# Changing a nanobody against an Aeropyrum site-specific recombinase

Target, the recombinase or possibly one domain of it: MPGASGNSAGEGSGGCGLEERAVALVSGLAESNPQLEAVLEVTGGVARVYVREECEGECGLEDWKVHLSLQASRLGLRIRSYRREDGWSVVELTCG

Starting nanobody: QVQLQESGGGLVQAGGSLRLSCAASGSYIFGIPRGWYRQAPGKQREFVAISKGDITDYAGSVKGRFTISRDNAKNTVYLQMNSLEPEDTAVYYCNVDLKGRDYWGQGTQVTVSA

Structure prediction before any mutation:
């Protein structure tokens, strides 16, 4: 297993199957968390996932972040960034 | 941004069936409501069916005859239309409301002959 250096280049594009892996990741996330709305866009070697909890009173569990992190690692994807944008959580993934 | 493309329309005899598909591209969509609308000549576009998570809803005129379903891995939503009547003749459009914007497909013609 390669070392977990914080500056490892994870800029692989479609060459690592980024789109397929990102679809698998987000599909699994959505199946396990039916309250989530998600949009996945893959461009320029980055998979950008927008996630929002669609809630009628029971939001903010954020267990999906742990799920996403664990499954991203299992799928060979590296989380490049996390931010909030206009009510969405935005996670950027690259090949690890 | 997302592009939607309907397919599966055509000419069918009353009592027949058709299955419409709406494939999305550009973005993969999970859990966000996706729906079907239709517009007959000279009429306003009207709601047909919507799928949001495990919840579905239908216009009263199609309930019991039409079934909406989706396949997230294929980024596609379907409309199974059974027991078609001439009054179902229309252009059928799929729709998604994504991050505050409505996206529509080009439409697919369904014609039901007596």
């Amino acid at each position: 297993m390669p070392g977990a250096s914080g500056n490892s280049a994870g800029e692989g594009s479609g060459g690592c199957g980024l789109e397929e892996r990102a679809v698998a990741l987000v599909s699994g996330l959505a199946e396990s968390n039916p309250q989530l709305e998600a949009v996945l866009e893959v461009t320029g070697g980055v998979a950008r996932v927008y996630v929002r909890e669609e809630c009628e009173g029971e939001c903010g569990l954020e267990d999906w972040k742990v799920h996403l992190s664990l499954q991203a690692s299992r799928l060979g994807l590296r989380i490049r960034s996390y931010r909030r944008e206009d009510g969405w959580s935005v996670v950027e993934l690259t090949c690890g | 941004q997302v592009q939607l493309q309907e397919s599966g329309g055509g000419l069918v005899q009353a009592g027949g069936s058709l299955r419409l598909s709406c494939a999305a591209s550009g973005s993969y969509i999970f859990g966000i409501p996706r729906g079907w609308y239709r517009q007959a000549p000279g009429k306003q576009r009207e709601f047909v069916a919507i799928s949001k998570g495990d919840i579905t809803d239908y216009a009263g005129s199609v309930k019991g005859r039409f079934t909406i379903s989706r396949d997230n891995a294929k980024n596609t939503v379907y409309l199974q239309m059974n027991s078609l009547e001439p009054e179902d003749t229309a252009v059928y459009y799929c729709n998604v409301d994504l991050k505050g914007r409505d996206y529509w497909g080009q439409g697919t013609q369904v014609t039901v002959s007596a």

The site comprised a target helix (E19 to E31), a loop (N33 to Q35), a strand (L36 to E41) and further strand residues Y50, E54 and W88. In the binder's CDR1, Y28 and F30 paired backbone to backbone with target L40 and A38, while their side chains reached the helix.

Numbering is sequential along each chain, without an antibody scheme. No binding was measured, and every structure and outcome here was computed.

## 1. Candidate I29L/G31K/K99F

The I29L/G31K/K99F variant was predicted to bind better than the start. L29 and K31 turned glancing contacts into packing, L29 on target V39 and K31 on target L36 and E37. In CDR3, F99 kept lysine's contacts with target Y50 and W88 and added V39, plausibly because a ring suits this hydrophobic patch. All three changes were carried forward.

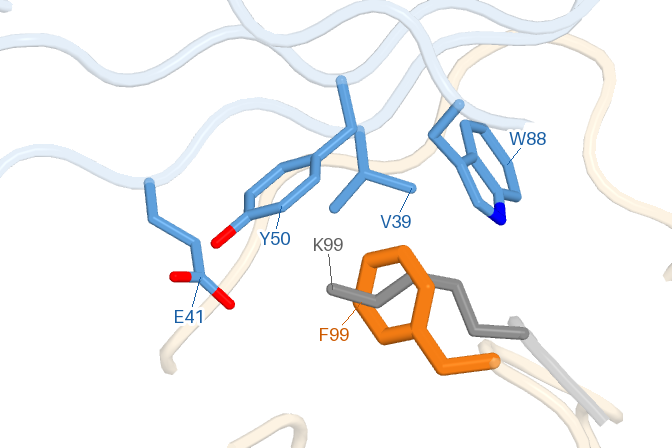
K99F beside target V39, E41, Y50 and W88, with the old side chain gray, the new orange and target residues blue. Throughout, dashed lines are the polar contacts of just the one model drawn; some don't hold up in repeat predictions, and the text doesn't count them.

## 2. Candidate S27H/F30M/I32F

Relative to the best design so far, S27H/F30M/I32F made a far poorer predicted binder. Binder S27 had hydrogen-bonded to target E41, F30 had rested on the helix, and I32 on the strand. The variant could not be placed reliably, so no new contacts explained the loss.

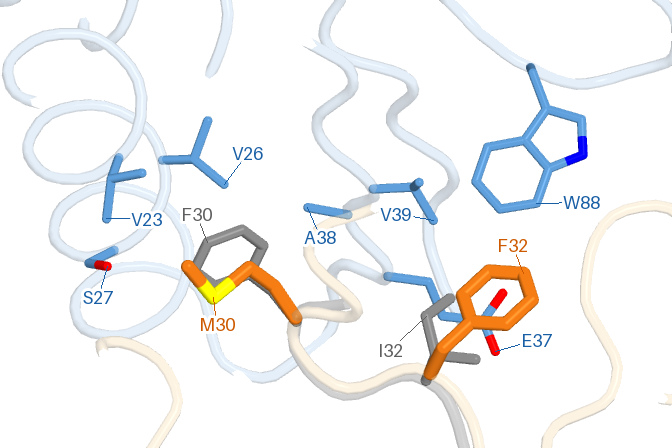
F30M/I32F near target V26, S27, E37 and V39.

## 3. Candidate G53R/I55G

Bearing G53R/I55G, the binder was predicted to bind more strongly. In CDR2, G53 had made no lasting contact, whereas R53 hydrogen-bonded to the backbone of target P34 and E54 and lay against Q35, E37 and E54. A long, positive side chain probably suited this acidic patch. Binder K31 also gained hydrogen bonds to the target backbone, while position 55 remained without steady contact. Both changes were kept.

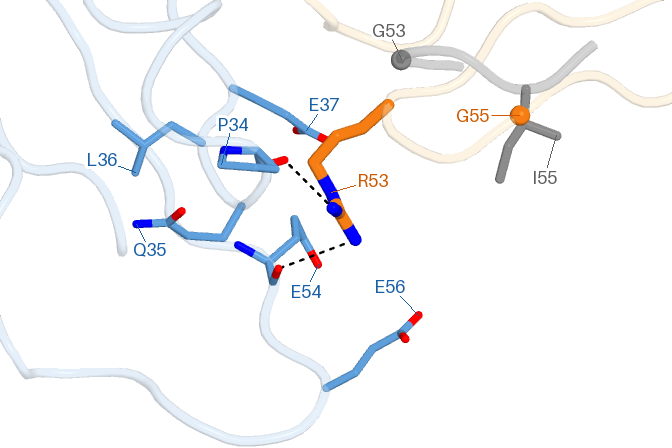
G53R/I55G near target P34, Q35, E37 and E54.

## 4. Candidate S27Y/F30T/P33K

S27Y/F30T/P33K greatly reduced predicted binding. Y27 exchanged the hydrogen bond to target E41 for packing. T30 kept its backbone pairing but lost target V26 and S27, perhaps being too short, and K33 found no steady partner. Binder Y28 also lost target E19.

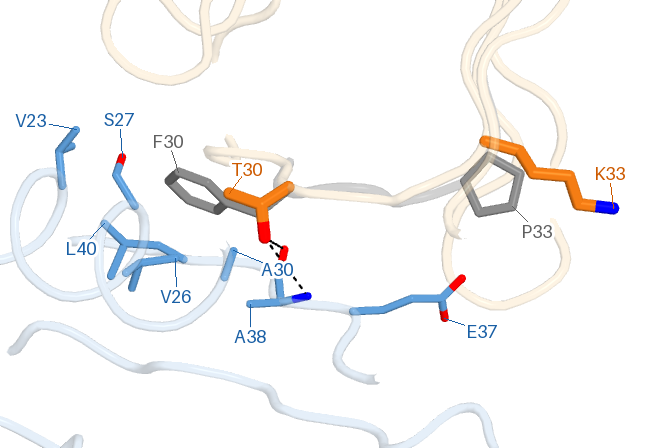
F30T/P33K near target V26, S27, A30 and A38.

## 5. Candidate S27T/F30Y/L98G

With S27T/F30Y/L98G, modelled binding was much looser. Y30 retained the ring's contacts and added a hydrogen bond to target S27. However, T27 lost the hydrogen bond to target E41, G98 lost target V39, and binder K31 gave up some backbone bonds.

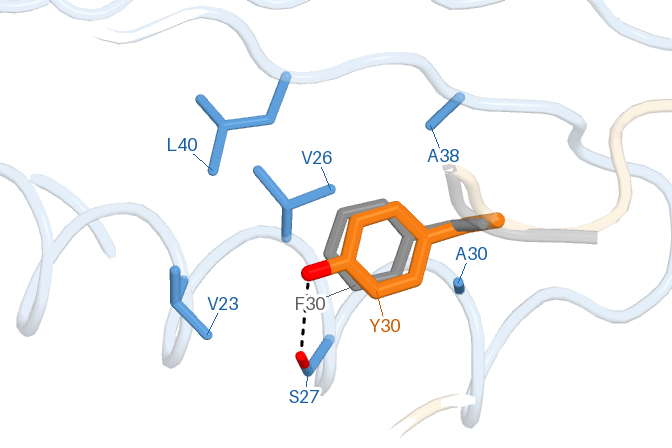
F30Y beside target V26, S27, A30 and A38.

## 6. Candidate K31M/R53K

The K31M/R53K variant was predicted to bind worse. Methionine could not replace K31's hydrogen bonds to the backbone of target A30, N33, P34 and L36. K53 formed salt bridges with target E37 and E54 but lost arginine's backbone bonds, suggesting that charge pairing did not make up for the combined losses.

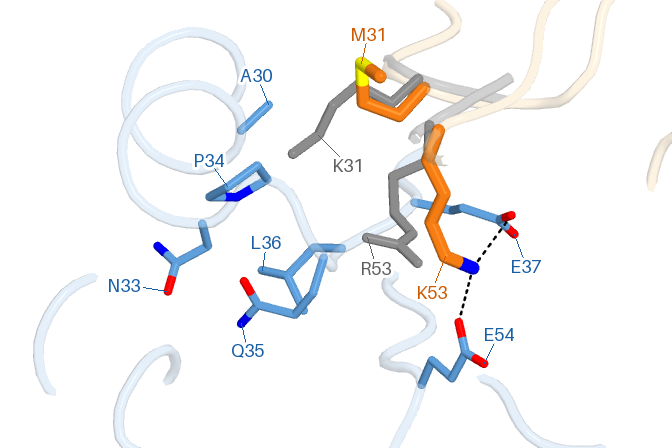
K31M/R53K near target A30, P34, E37 and E54.

## 7. Candidate L29F/I32T/R53Y

Against the best design so far, L29F/I32T/R53Y gave a much poorer binder in the prediction. F29 still touched target V39, but the smaller, polar T32 only grazed the strand that I32 had covered. Y53 lost target E37 and the backbone hydrogen bonds.

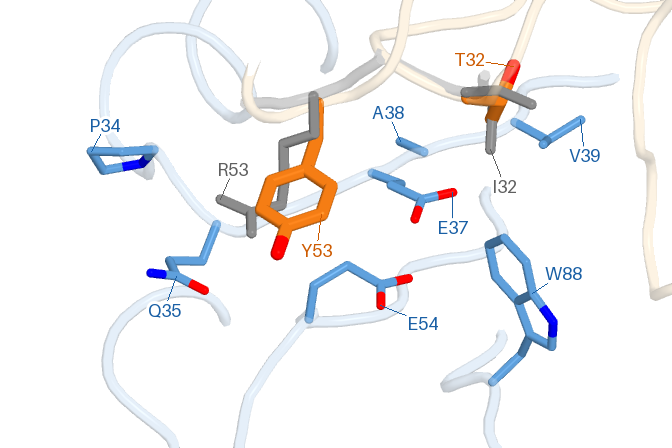
I32T/R53Y near target P34, E37, V39 and E54.

## 8. Candidate G26S/Y28F

Bearing G26S/Y28F, the binder had about the same predicted strength. S26, like glycine, only brushed target E41. F28 lost the hydrogen bond to target E19 but still packed against E19, V23 and L40, suggesting that the ring mattered more than its hydroxyl. Neither change was kept.

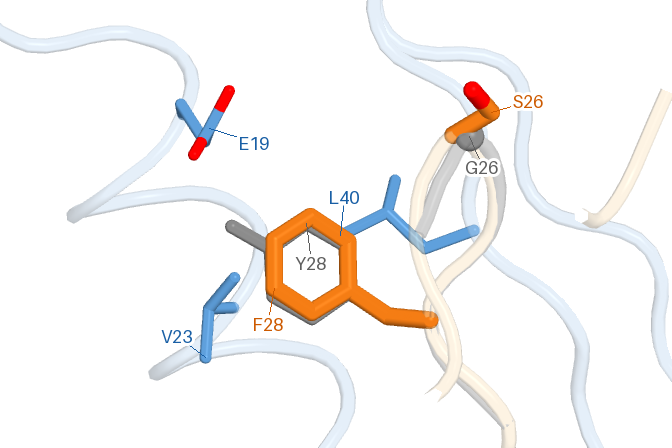
G26S/Y28F with target E19, V23 and L40.

## 9. Candidate K31R/D54I/F99W

K31R/D54I/F99W improved computed binding. Binder D54 had sat near the like charge of target E56; I54 removed that likely repulsion and rested on target P34. R31 kept the backbone bond to target A30, losing the others but gaining packing on P34 and E37. W99 met the same partners as F99. All three were carried forward, their separate contributions unknown.

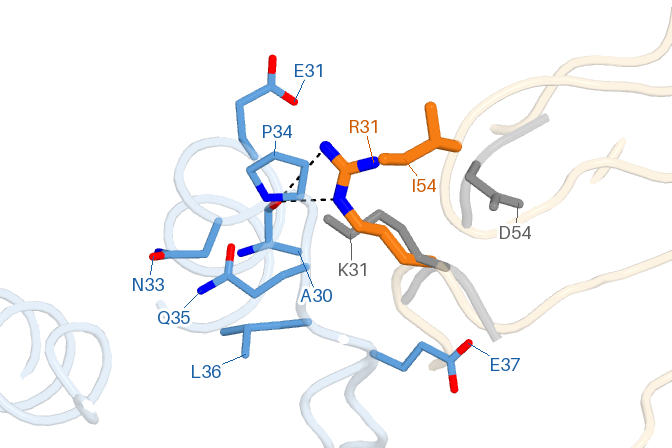
K31R/D54I near target A30, P34 and E37.

## 10. Candidate F30I/I32Y

With F30I/I32Y, the binder was expected to hold far more loosely. I30 stayed paired with target A38 but lost V26 and S27 on the helix. Y32 added target W88, yet binder L98 lost it, possibly through crowding.

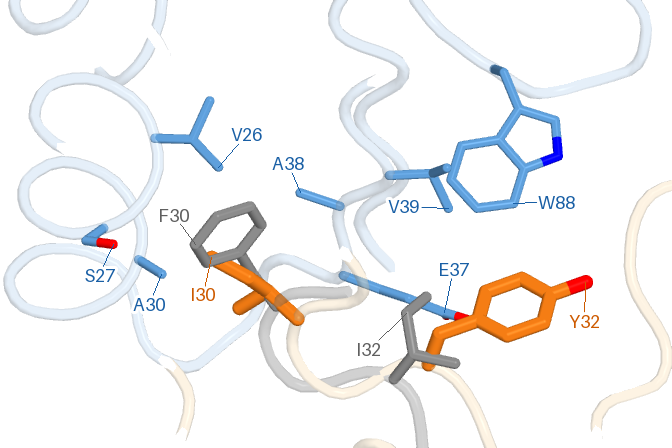
F30I/I32Y near target V26, S27, V39 and W88.

## 11. Candidate Y28S/L29I/R53L

The Y28S/L29I/R53L variant was predicted to bind far worse. It lacked the ring that had covered target V23 and L40, and the arginine that had bonded to target P34. Those losses may have mattered, but no dependable complex emerged to show new contacts.

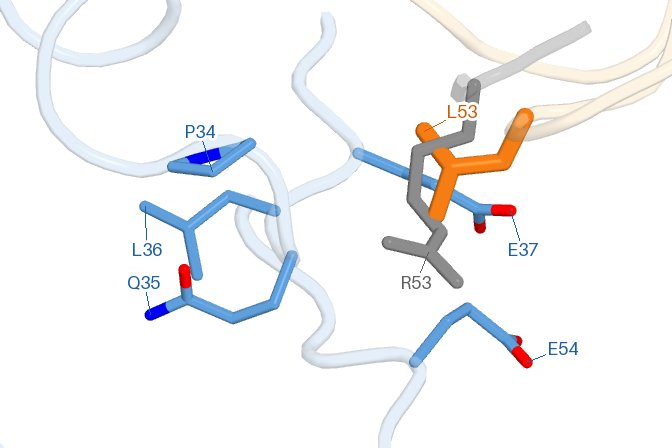
R53L near target P34, Q35, E37 and E54.

## 12. Candidate S27W/Y28L

Relative to the best design so far, S27W/Y28L made a poorer predicted binder. W27 touched target P2, V39 and E41 but lacked serine's hydrogen bond. L28 remained paired with target L40 while losing E19 and V23, apparently falling short of the helix.

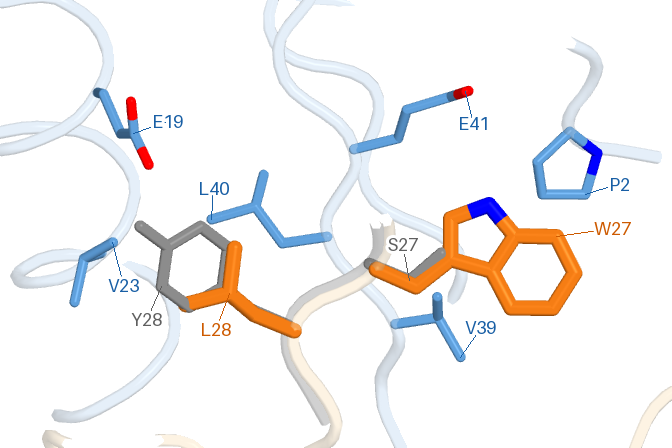
S27W/Y28L near target E19, V23, L40 and E41.

## 13. Candidate Y28R/F30M/P33Q

Carrying Y28R/F30M/P33Q, the binder bound less strongly in the model. R28 kept target V23 but lost E19 and the packing on L40. M30 preserved phenylalanine's partners and added target A30, while Q33 made no lasting contact. Flexible chains may have fitted less snugly than rings.

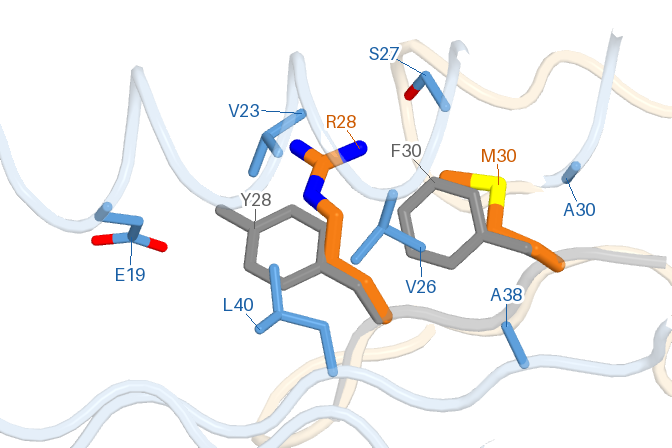
Y28R/F30M near target E19, V23, V26 and A38.

## 14. Candidate Y28G/L29S/R53E

Y28G/L29S/R53E sharply reduced predicted binding. The changes removed side chains that had covered target V23, V39 and L40, and put a negative charge where arginine had met target E37 and E54. Lost packing and repulsion were plausible causes, though the variant's placement was uncertain.

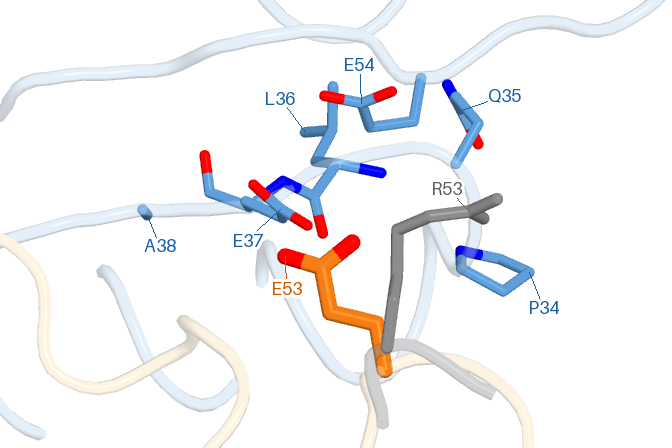
R53E, laid onto the earlier design's pose, near target P34, E37 and E54.

## 15. Candidate F30L/L98I

For F30L/L98I, computed binding was much looser. L30 lost target S27 while gaining A30, and I98 lost leucine's contacts with target V39 and W88. Binder Y28 also lost target E19. Both replacements were hydrophobic, so shape probably mattered.

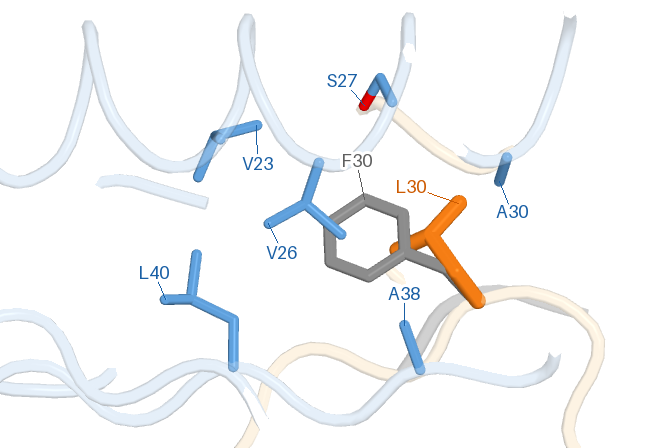
F30L beside target V26, S27, A30 and A38.

## 16. Candidate S27I/F30W/I32K

The S27I/F30W/I32K variant was predicted to bind far worse. W30 reached further than phenylalanine, adding target V23 and L40, but I27 lost the hydrogen bond to target E41. K32 gave up packing on the strand and sat near target R52, a likely repulsion.

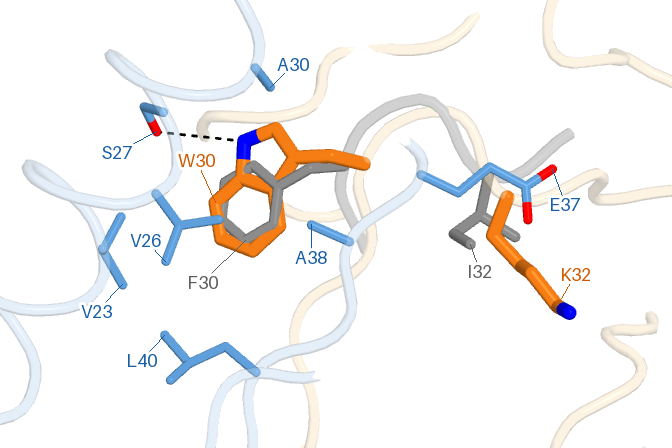
F30W/I32K near target V23, S27, E37 and L40.

## 17. Candidate L29V/F30Y/L98Y

Compared with the best design so far, L29V/F30Y/L98Y made a far poorer predicted binder. The shorter V29 only skimmed target V39, and Y98 lost target W88. Y30 kept phenylalanine's partners, so the contacts left its role unclear.

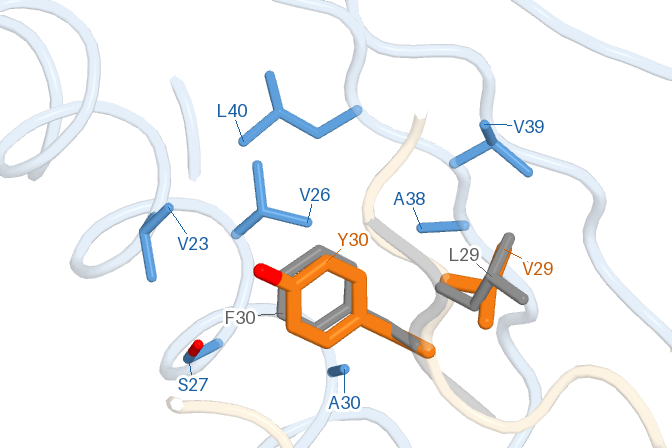
L29V/F30Y near target V26, S27, A38 and V39.

## What the predictions favored

The best design was candidate 9, combining I29L/G31R/G53R/D54I/I55G/K99W. It had a confidently modelled interface and was predicted to bind far better than the start.

Final sequence: QVQLQESGGGLVQAGGSLRLSCAASGSYLFRIPRGWYRQAPGKQREFVAISKRIGTDYAGSVKGRFTISRDNAKNTVYLQMNSLEPEDTAVYYCNVDLWGRDYWGQGTQVTVSA

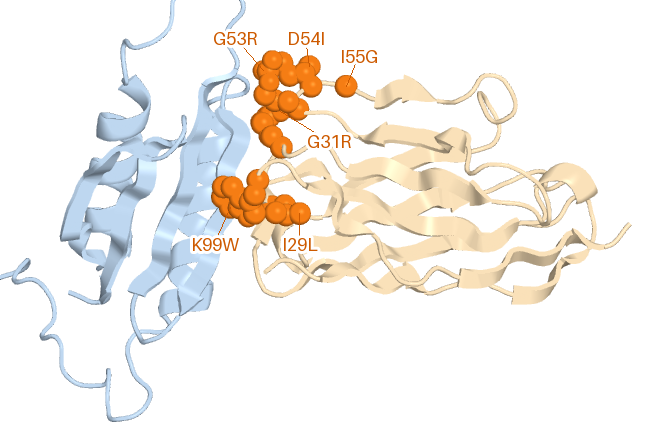
The final complex, with the target pale blue, the binder pale orange and side chains that differ from the start as orange spheres.

The predictions favored a CDR1 paired with the target strand, with aromatic rings at binder positions 28 and 30 reaching the helix. Tyrosine or phenylalanine served at 28. Every candidate replacing F30 fared worse, although each carried other changes too. Binder S27 supplied a small hydrogen-bonding partner for target E41.

Around target V39, Y50 and W88, they favored hydrophobic binder residues: L29, I32, L98 and an aromatic at 99. Near the target loop and its acidic neighbours, they favored long, positive hydrogen-bond donors at binder positions 31 and 53, with nonpolar I54 alongside.

They argued against shortening the CDR1 packing residues, reshaping binder L98, and placing negative charge at binder 53 or 54 or positive charge at 32. Because changes always came in groups, these preferences remained inferences.